The target was a TIR domain-containing protein from Pseudomonadota, possibly a single domain of the full protein. Its binding site lay mostly on helices, with contributions from strands and loops, and the binder was a nanobody.

Target sequence: MSLLTEAEVIARSRTVSRQSNIFKSTASTQVYDVFLSHSSNEPLEIIYGIKGYLEDANLTVYIDKVDDPQLSPDHVTPETAEILRMRMKSSKSLLYVYSRHSTKSRWMPWELGYFDALRGSVGILPVTQYAQSEFKGEEYLGLYPYADLALVKNSTRKQLWINRSASEYADLSGWVKGTEKIRRR

Starting nanobody: EVQVVESGGGLVQPGGSLRLSCAASGFGDLFFIYLLGWYRQAPGNQHERVAIISGSGRTKYPDSVKGRFTISRDNAKNTGYLQMNSLKSEDTAVYYCATFLIPRDPDDYAYWGQGTQVTVSS

Backbone model:
């Protein structure tokens, strides 16, 4: 039971596809399992590594740097905000990347609040420098469940989980797709 | 133009109840995105958060009020509420409503009311 580390995520990034899957003429019909909310300062290796882990769980993911590279990372226009709202409305869940790089984002809080109100299927995805067994979120981020990479019971295989606590959790893929709810185990 | 105004404070005996309201205006149809929190400050003390609620109804309470206080909100009316039961003298304070988006520092985009006095005294 451990949070994702930068080292794990960077290693995973080396074998992930960097190609966008959005066709511009059909973008409004694209459905994503996960809207990945991340700081503009997040290293690409972190973003692609997370993409890889999500795809290992058979989840499709929207990433603005990958899927809408025309968007400015440093400021948001009315047109950019509309694209992001459209992508969020086309996503089943939102994961908020929490790392040492996310401390100064102005738009990540808005995305979290909007998506929480829209669908409620939001979670924090911590990426830490050193191995940690649990998320010690800031006072307000503790309102939300958090994702980690941990063993499957009776197995040596790891998978992504979404947790309210050490004893309340669900399989991340099932939770995203609406087939599993976070419950006491 | 954006304002948050508290009401419902007053004098109450120990064991009594009060319901505070937090009226938000100037948010247009975006109130639902914001967290809403209730804070209190007694003389000589720092601010203490006593409840927080997300736009979707996620809540958190400190142990000092858990089980006695209930936060709620009505997004259609742009209003939040704090139901305070089993009041004790140590609950005497000025109560503030605040709305904000999470970043790590809630002072960013935070809108505070002026406060409403709650006095618990026999």
């Amino acid at each position: 039971m451990s949070l994702l580390t930068e080292a794990e995520v960077i290693a995973r990034s080396r074998t992930v596809s960097r190609q966008s899957n959005i066709f511009k003429s059909t973008a409004s019909t694209q459905v994503y399992d996960v809207f990945l909310s991340h700081s503009s300062n997040e290293p690409l290796e972190i973003i692609y590594g997370i993409k890889g882990y999500l795809e290992d769980a058979n989840l499709t993911v929207y990433i603005d740097k990958v899927d809408d590279p025309q968007l400015s990372p440093d400021h948001v226009t009315p047109e950019t905000a509309e694209i992001l709202r459209m992508r969020m409305k086309s996503s089943k869940s939102l994961l908020y990347v929490y790392s040492r790089h996310s401390t100064k984002s102005r738009w990540m809080p808005w995305e979290l609040g909007y998506f929480d109100a829209l669908r409620g299927s939001v979670g924090i995805l911590p990426v830490t420098q050193y191995a940690q067994s649990e998320f010690k979120g800031e006072e307000y981020l503790g309102l939300y469940p958090y994702a980690d990479l941990a063993l499957v019971k009776n197995s040596t295989r790891k998978q992504l989980w979404i947790n309210r606590s050490a004893s309340e959790y669900a399989d991340l893929s099932g939770w995203v797709k609406g087939t599993e709810k976070i419950r006491r185990r | 133009e954006v304002q948050v105004v508290e009401s419902g404070g007053g004098l109450v005996q120990p064991g009594g109840s009060l319901r505070l309201s937090c009226a938000a205006s100037g948010f247009g149809d975006l109130f639902f995105i914001y967290l809403l929190g209730w804070y209190r400050q007694a003389p000589g003390n720092q601010h203490e958060r006593v409840a927080i609620i997300s736009g979707s109804g996620r809540t958190k309470y400190p142990d000092s009020v858990k089980g006695r206080f209930t936060i709620s909100r009505d997004n259609a009316k742009n209003t939040g509420y704090l139901q305070m039961n089993s009041l004790k003298s140590e609950d005497t304070a000025v109560y503030y409503c605040a709305t904000f988006l999470i970043p790590r520092d809630p002072d960013d985009y935070a809108y505070w009311g002026q406060g409403t006095q709650v006095t618990v005294s026999s």

Nothing was measured experimentally; all structures and binding effects were computational predictions. Residues are numbered sequentially along each chain, not by an antibody scheme.

The first mutant, I102F, was predicted to be a stronger binder than the starting nanobody. In CDR3, I102 had rested against the target's L112, Y140, L141 and Y144. Phenylalanine gave up L141 but reached Y96 and I124, suggesting that its larger ring filled this hydrophobic pocket better. Although the binder's Y39 lost a hydrogen bond to target Y140, this mutant became the working design.

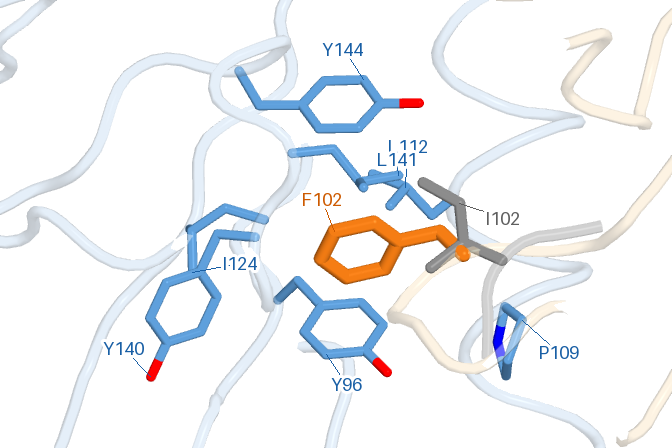
I102F, with the old side chain in gray, the new one in orange, and target residues including Y96, L112, I124 and Y140 in blue. Only one of the repeated predictions is pictured each time, with dashes for its possible hydrogen bonds; the discussion ignores those that don't recur across predictions.

With R58I adopted, the target was expected to be held more weakly. In CDR2, R58 had formed a salt bridge with target D116, hydrogen-bonded to the backbone of G120, and lain against L143 and Y144. Isoleucine kept the contacts with L143 and Y144 but could supply neither polar bond, the likely cost of the swap.

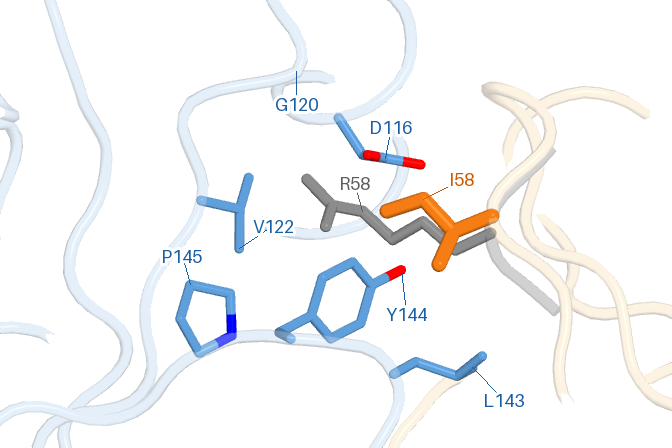
R58I beside target D116, G120, L143 and Y144.

The computed verdict on F102E was greatly reduced binding. No reliable pose emerged, so the new contacts were unknown. A charged glutamate was presumably ill suited to the place the ring had occupied among the target's Y96, L112 and I124.

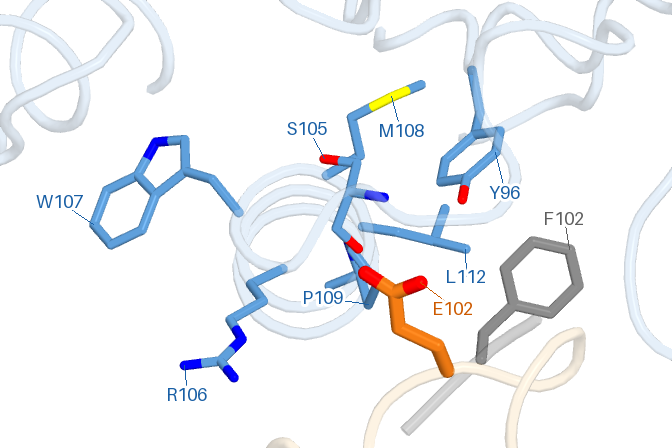
F102E laid onto the working design's pose, with target Y96, P109 and L112.

In the presence of S54T, R58N and Y109K, predicted binding appeared sharply diminished. The binder's S54 and R58 had both bonded to target D116, while its Y109 had leaned on target R106. The mutant could not be placed with confidence. Disturbing the bonds to D116 and bringing a lysine near an arginine were both plausible costs.

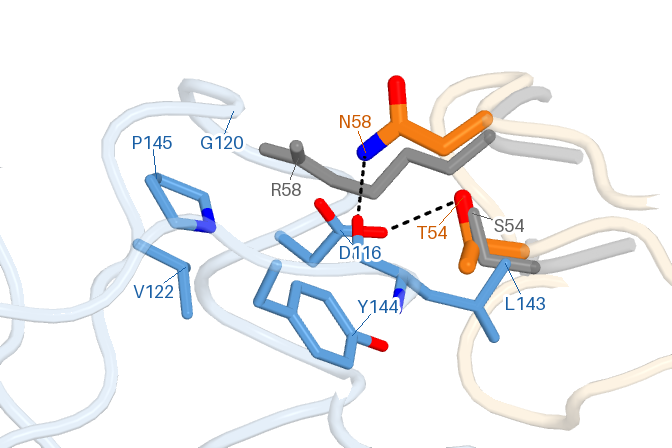
R58N and S54T near target D116, G120 and Y144.

When L35T was introduced, the modelled complex was weaker. In CDR1, L35 had sat against target L143, which the shorter, more polar threonine only grazed. The binder's F102 also lost contact with target I124, so the leucine may have supported packing beyond its own.

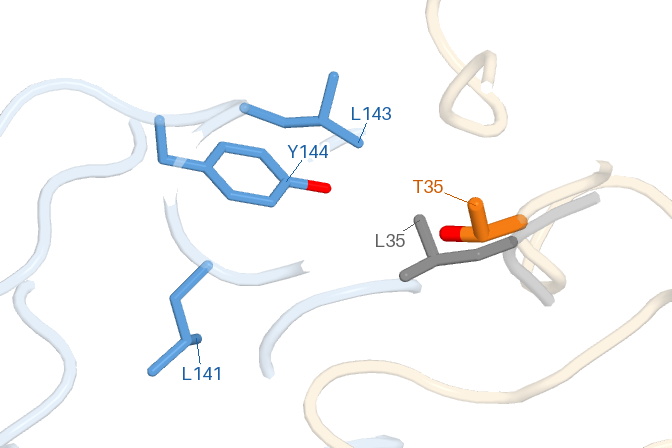
L35T with target L141, L143 and Y144.

The I52F mutant was a weaker predicted binder than the working design. This CDR2 position traded target L143 for Y140, while the binder's F102 and P103 lost their respective contacts with target I124 and Y98. The bulkier ring may have unsettled the seating of CDR3.

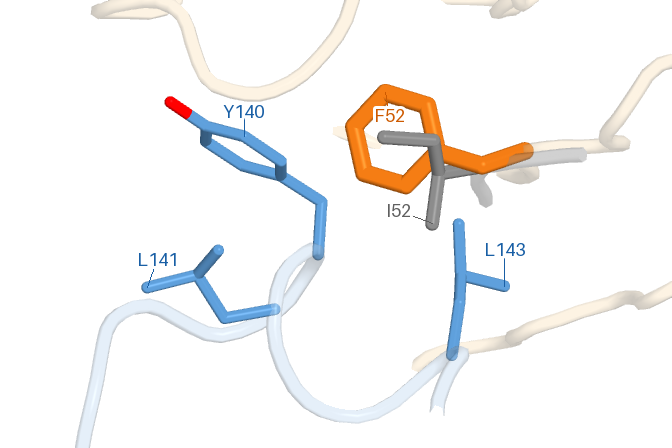
I52F with target Y140, L141 and L143.

With S54F in place, the target was expected to be held far more weakly. The small hydroxyl side chain of S54 had hydrogen-bonded to target D116. Phenylalanine could not make that bond and probably crowded the site, though there was no dependable pose to confirm it.

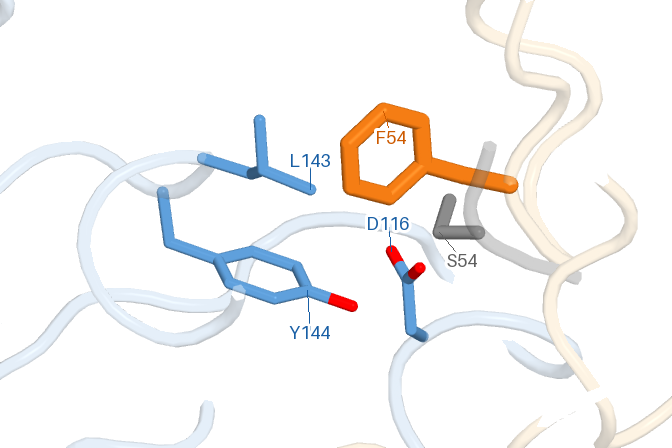
S54F near target D116, L143 and Y144.

For I33H, S56K and Y109E together, the computed verdict was much reduced binding. In the working design, I33 had contacted target W110 and G113, S56 had hydrogen-bonded to target D116, and Y109 had touched target R106. With the mutant's pose uncertain, the loss could not be assigned to any one swap.

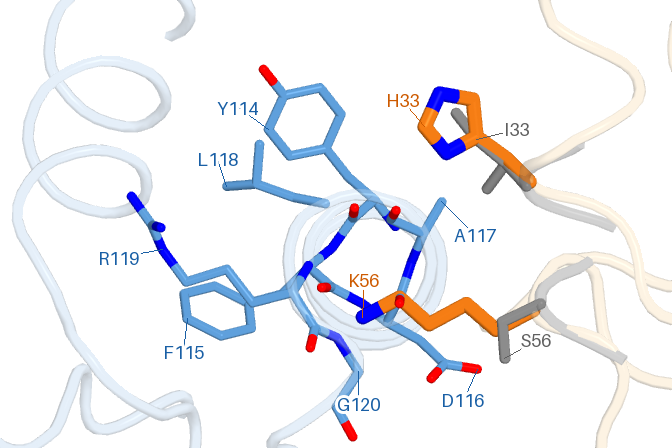
I33H and S56K laid onto the working design's pose, with target Y114, D116 and A117.

In the presence of R58N alone, predicted binding appeared diminished. Asparagine only brushed the target's D116, L143 and Y144, and both the salt bridge and the bond to G120 disappeared. A short, neutral amide apparently could not replace arginine's reach and charge. The loss was smaller than when S54T and Y109K accompanied it, implying that one or both had added harm.

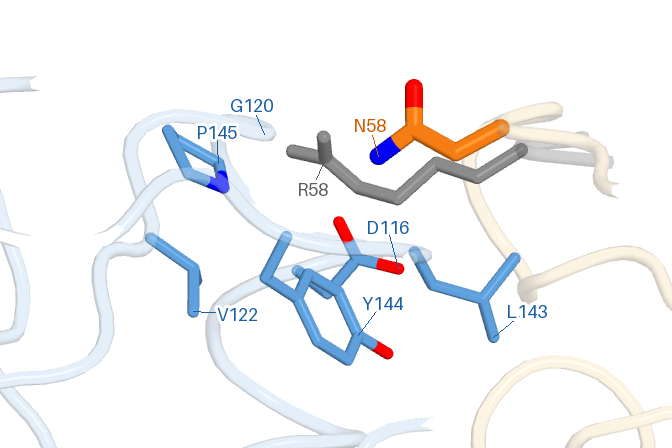
R58N beside target D116, G120, L143 and Y144.

When R104K was introduced, the modelled complex was about as tight as before. In CDR3, R104 had made only glancing contact with target T103, and lysine made similarly faint contact with Y140. There seemed to be little to lose or gain, and arginine stayed.

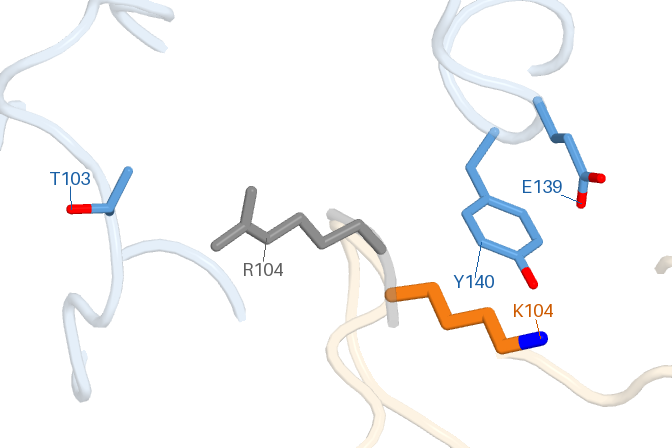
R104K with target T103, E139 and Y140.

The R104L mutant was essentially no different from the working design in predicted binding. Leucine also just skimmed target Y140. Since this swap removed the positive charge, that charge appeared to contribute little here. The working design still carried only I102F.

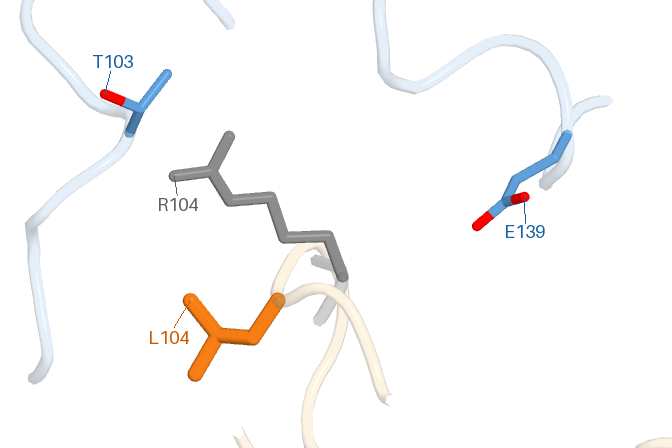
R104L with target T103 and E139.

With R58V adopted, the target was expected to be held more weakly. Of arginine's partners on the target, valine retained only L143, and a new contact between the binder's F102 and target Y98 did not compensate. As with isoleucine and asparagine, the missing polar bonds were the likely cause.

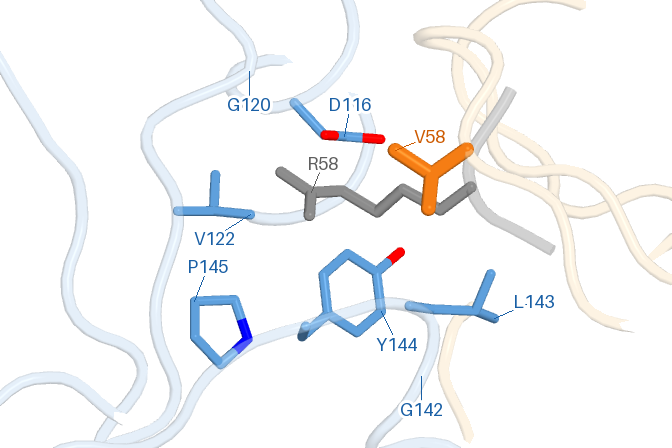
R58V beside target D116, G120, L143 and Y144.

The computed verdict on F32P was improved binding. In CDR1, F32 had lain against target Y114 and A117, whereas proline scarcely reached G113 and A117, so the local contacts did not explain the gain. Elsewhere, the binder's S56 gained a backbone hydrogen bond to target D116, and the rigid proline may have favored a loop shape that seated the nanobody better. F32P joined I102F in the working design.

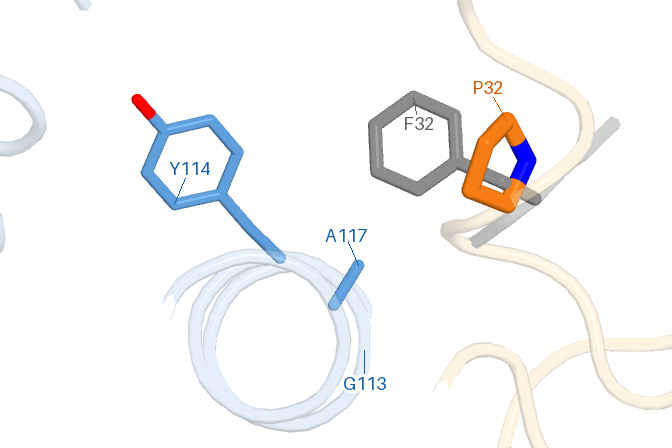
F32P with target G113, Y114 and A117.

In the presence of I33S, predicted binding appeared greatly diminished. This CDR1 isoleucine had covered the target's W110, G113 and Y114, a helical patch where glycine leaves room between aromatic side chains. Serine touched only G113. New polar bonds, from binder G55 to target D116 and binder D108 to target R106, apparently could not make up for the lost hydrophobic cover.

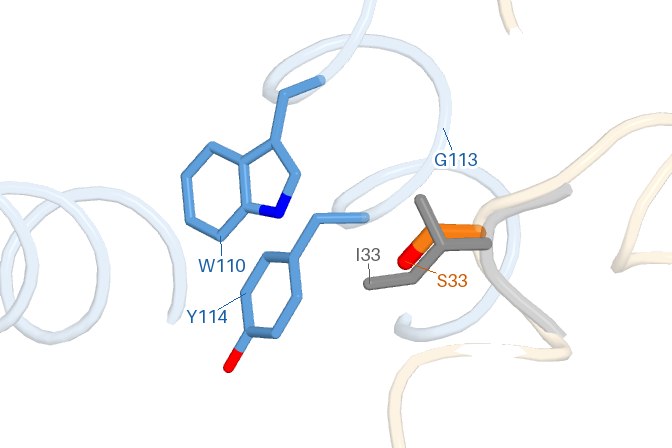
I33S with target W110, G113 and Y114.

When L30D, K60W and Y109N were introduced together, the modelled complex was tighter. Position 30 in CDR1 had no lasting target contact before or after. In CDR2, K60 had touched target L141 and G142 and hydrogen-bonded to the L141 backbone, while tryptophan merely grazed L143. In CDR3, Y109N removed a hydrogen bond to target R106, and the binder's I52 also lost contact with target L143. These changes did not explain the improvement, and no swap could be credited alone. All three entered the working design.

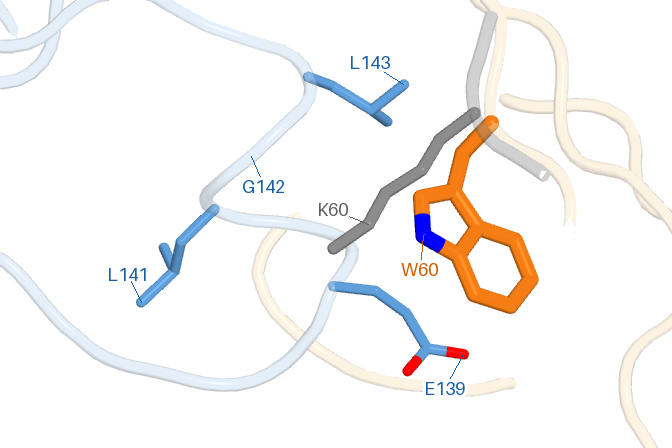
K60W with target L141, G142 and L143.

The mutant combining S56T, R58K and R104S was a far weaker predicted binder than the working design. T56 kept a hydrogen bond to target D116 and added contact with A117, but lost the backbone hydrogen bond to D116. K58 kept the salt bridge but lost the bond to target G120, while S104 gained a backbone hydrogen bond with target E139. The precise geometry around D116 may have mattered more than conserving hydroxyl and charge, though none of these swaps was tried alone.

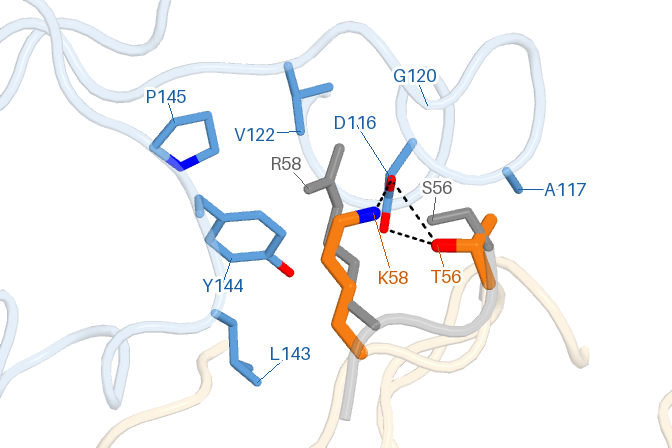
R58K and S56T near target D116, A117 and G120.

The best design overall carried L30D, F32P, K60W, I102F and Y109N. It was predicted to bind far better than the starting nanobody, and its interface was modelled with confidence.

Final nanobody: EVQVVESGGGLVQPGGSLRLSCAASGFGDDFPIYLLGWYRQAPGNQHERVAIISGSGRTWYPDSVKGRFTISRDNAKNTGYLQMNSLKSEDTAVYYCATFLFPRDPDDNAYWGQGTQVTVSS

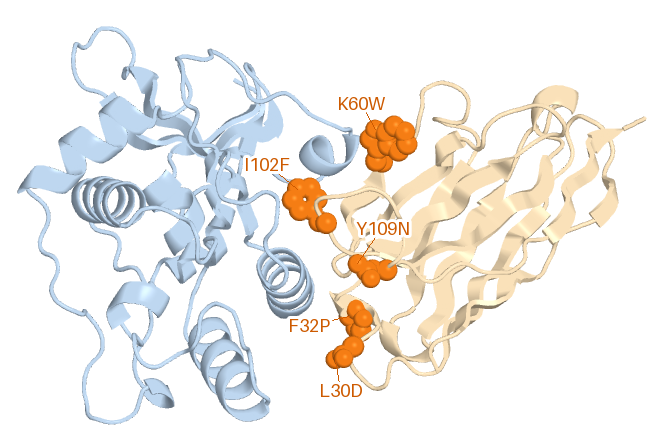
The final complex, with the target in pale blue, the binder in pale orange, and side chains that differ from the start as orange spheres.

Taken together, the predictions favored a binder with two hydrophobic anchors and a polar grip on target D116. One anchor was an aromatic ring at binder position 102, set against the target's Y96, L112 and Y140. The other was isoleucine at 33, covering the target's W110, G113 and Y114. The grip came from small serines at 54 and 56 and from arginine at 58, which also reached the target's G120, L143 and Y144. Proline was preferred to phenylalanine at 32, and D30, W60 and N109 were favored as a set, while position 104 tolerated lysine or leucine. The predictions argued against a negative charge at 102, smaller polar side chains at 33 or 35, bulky rings at 52 or 54, and every tested replacement of R58.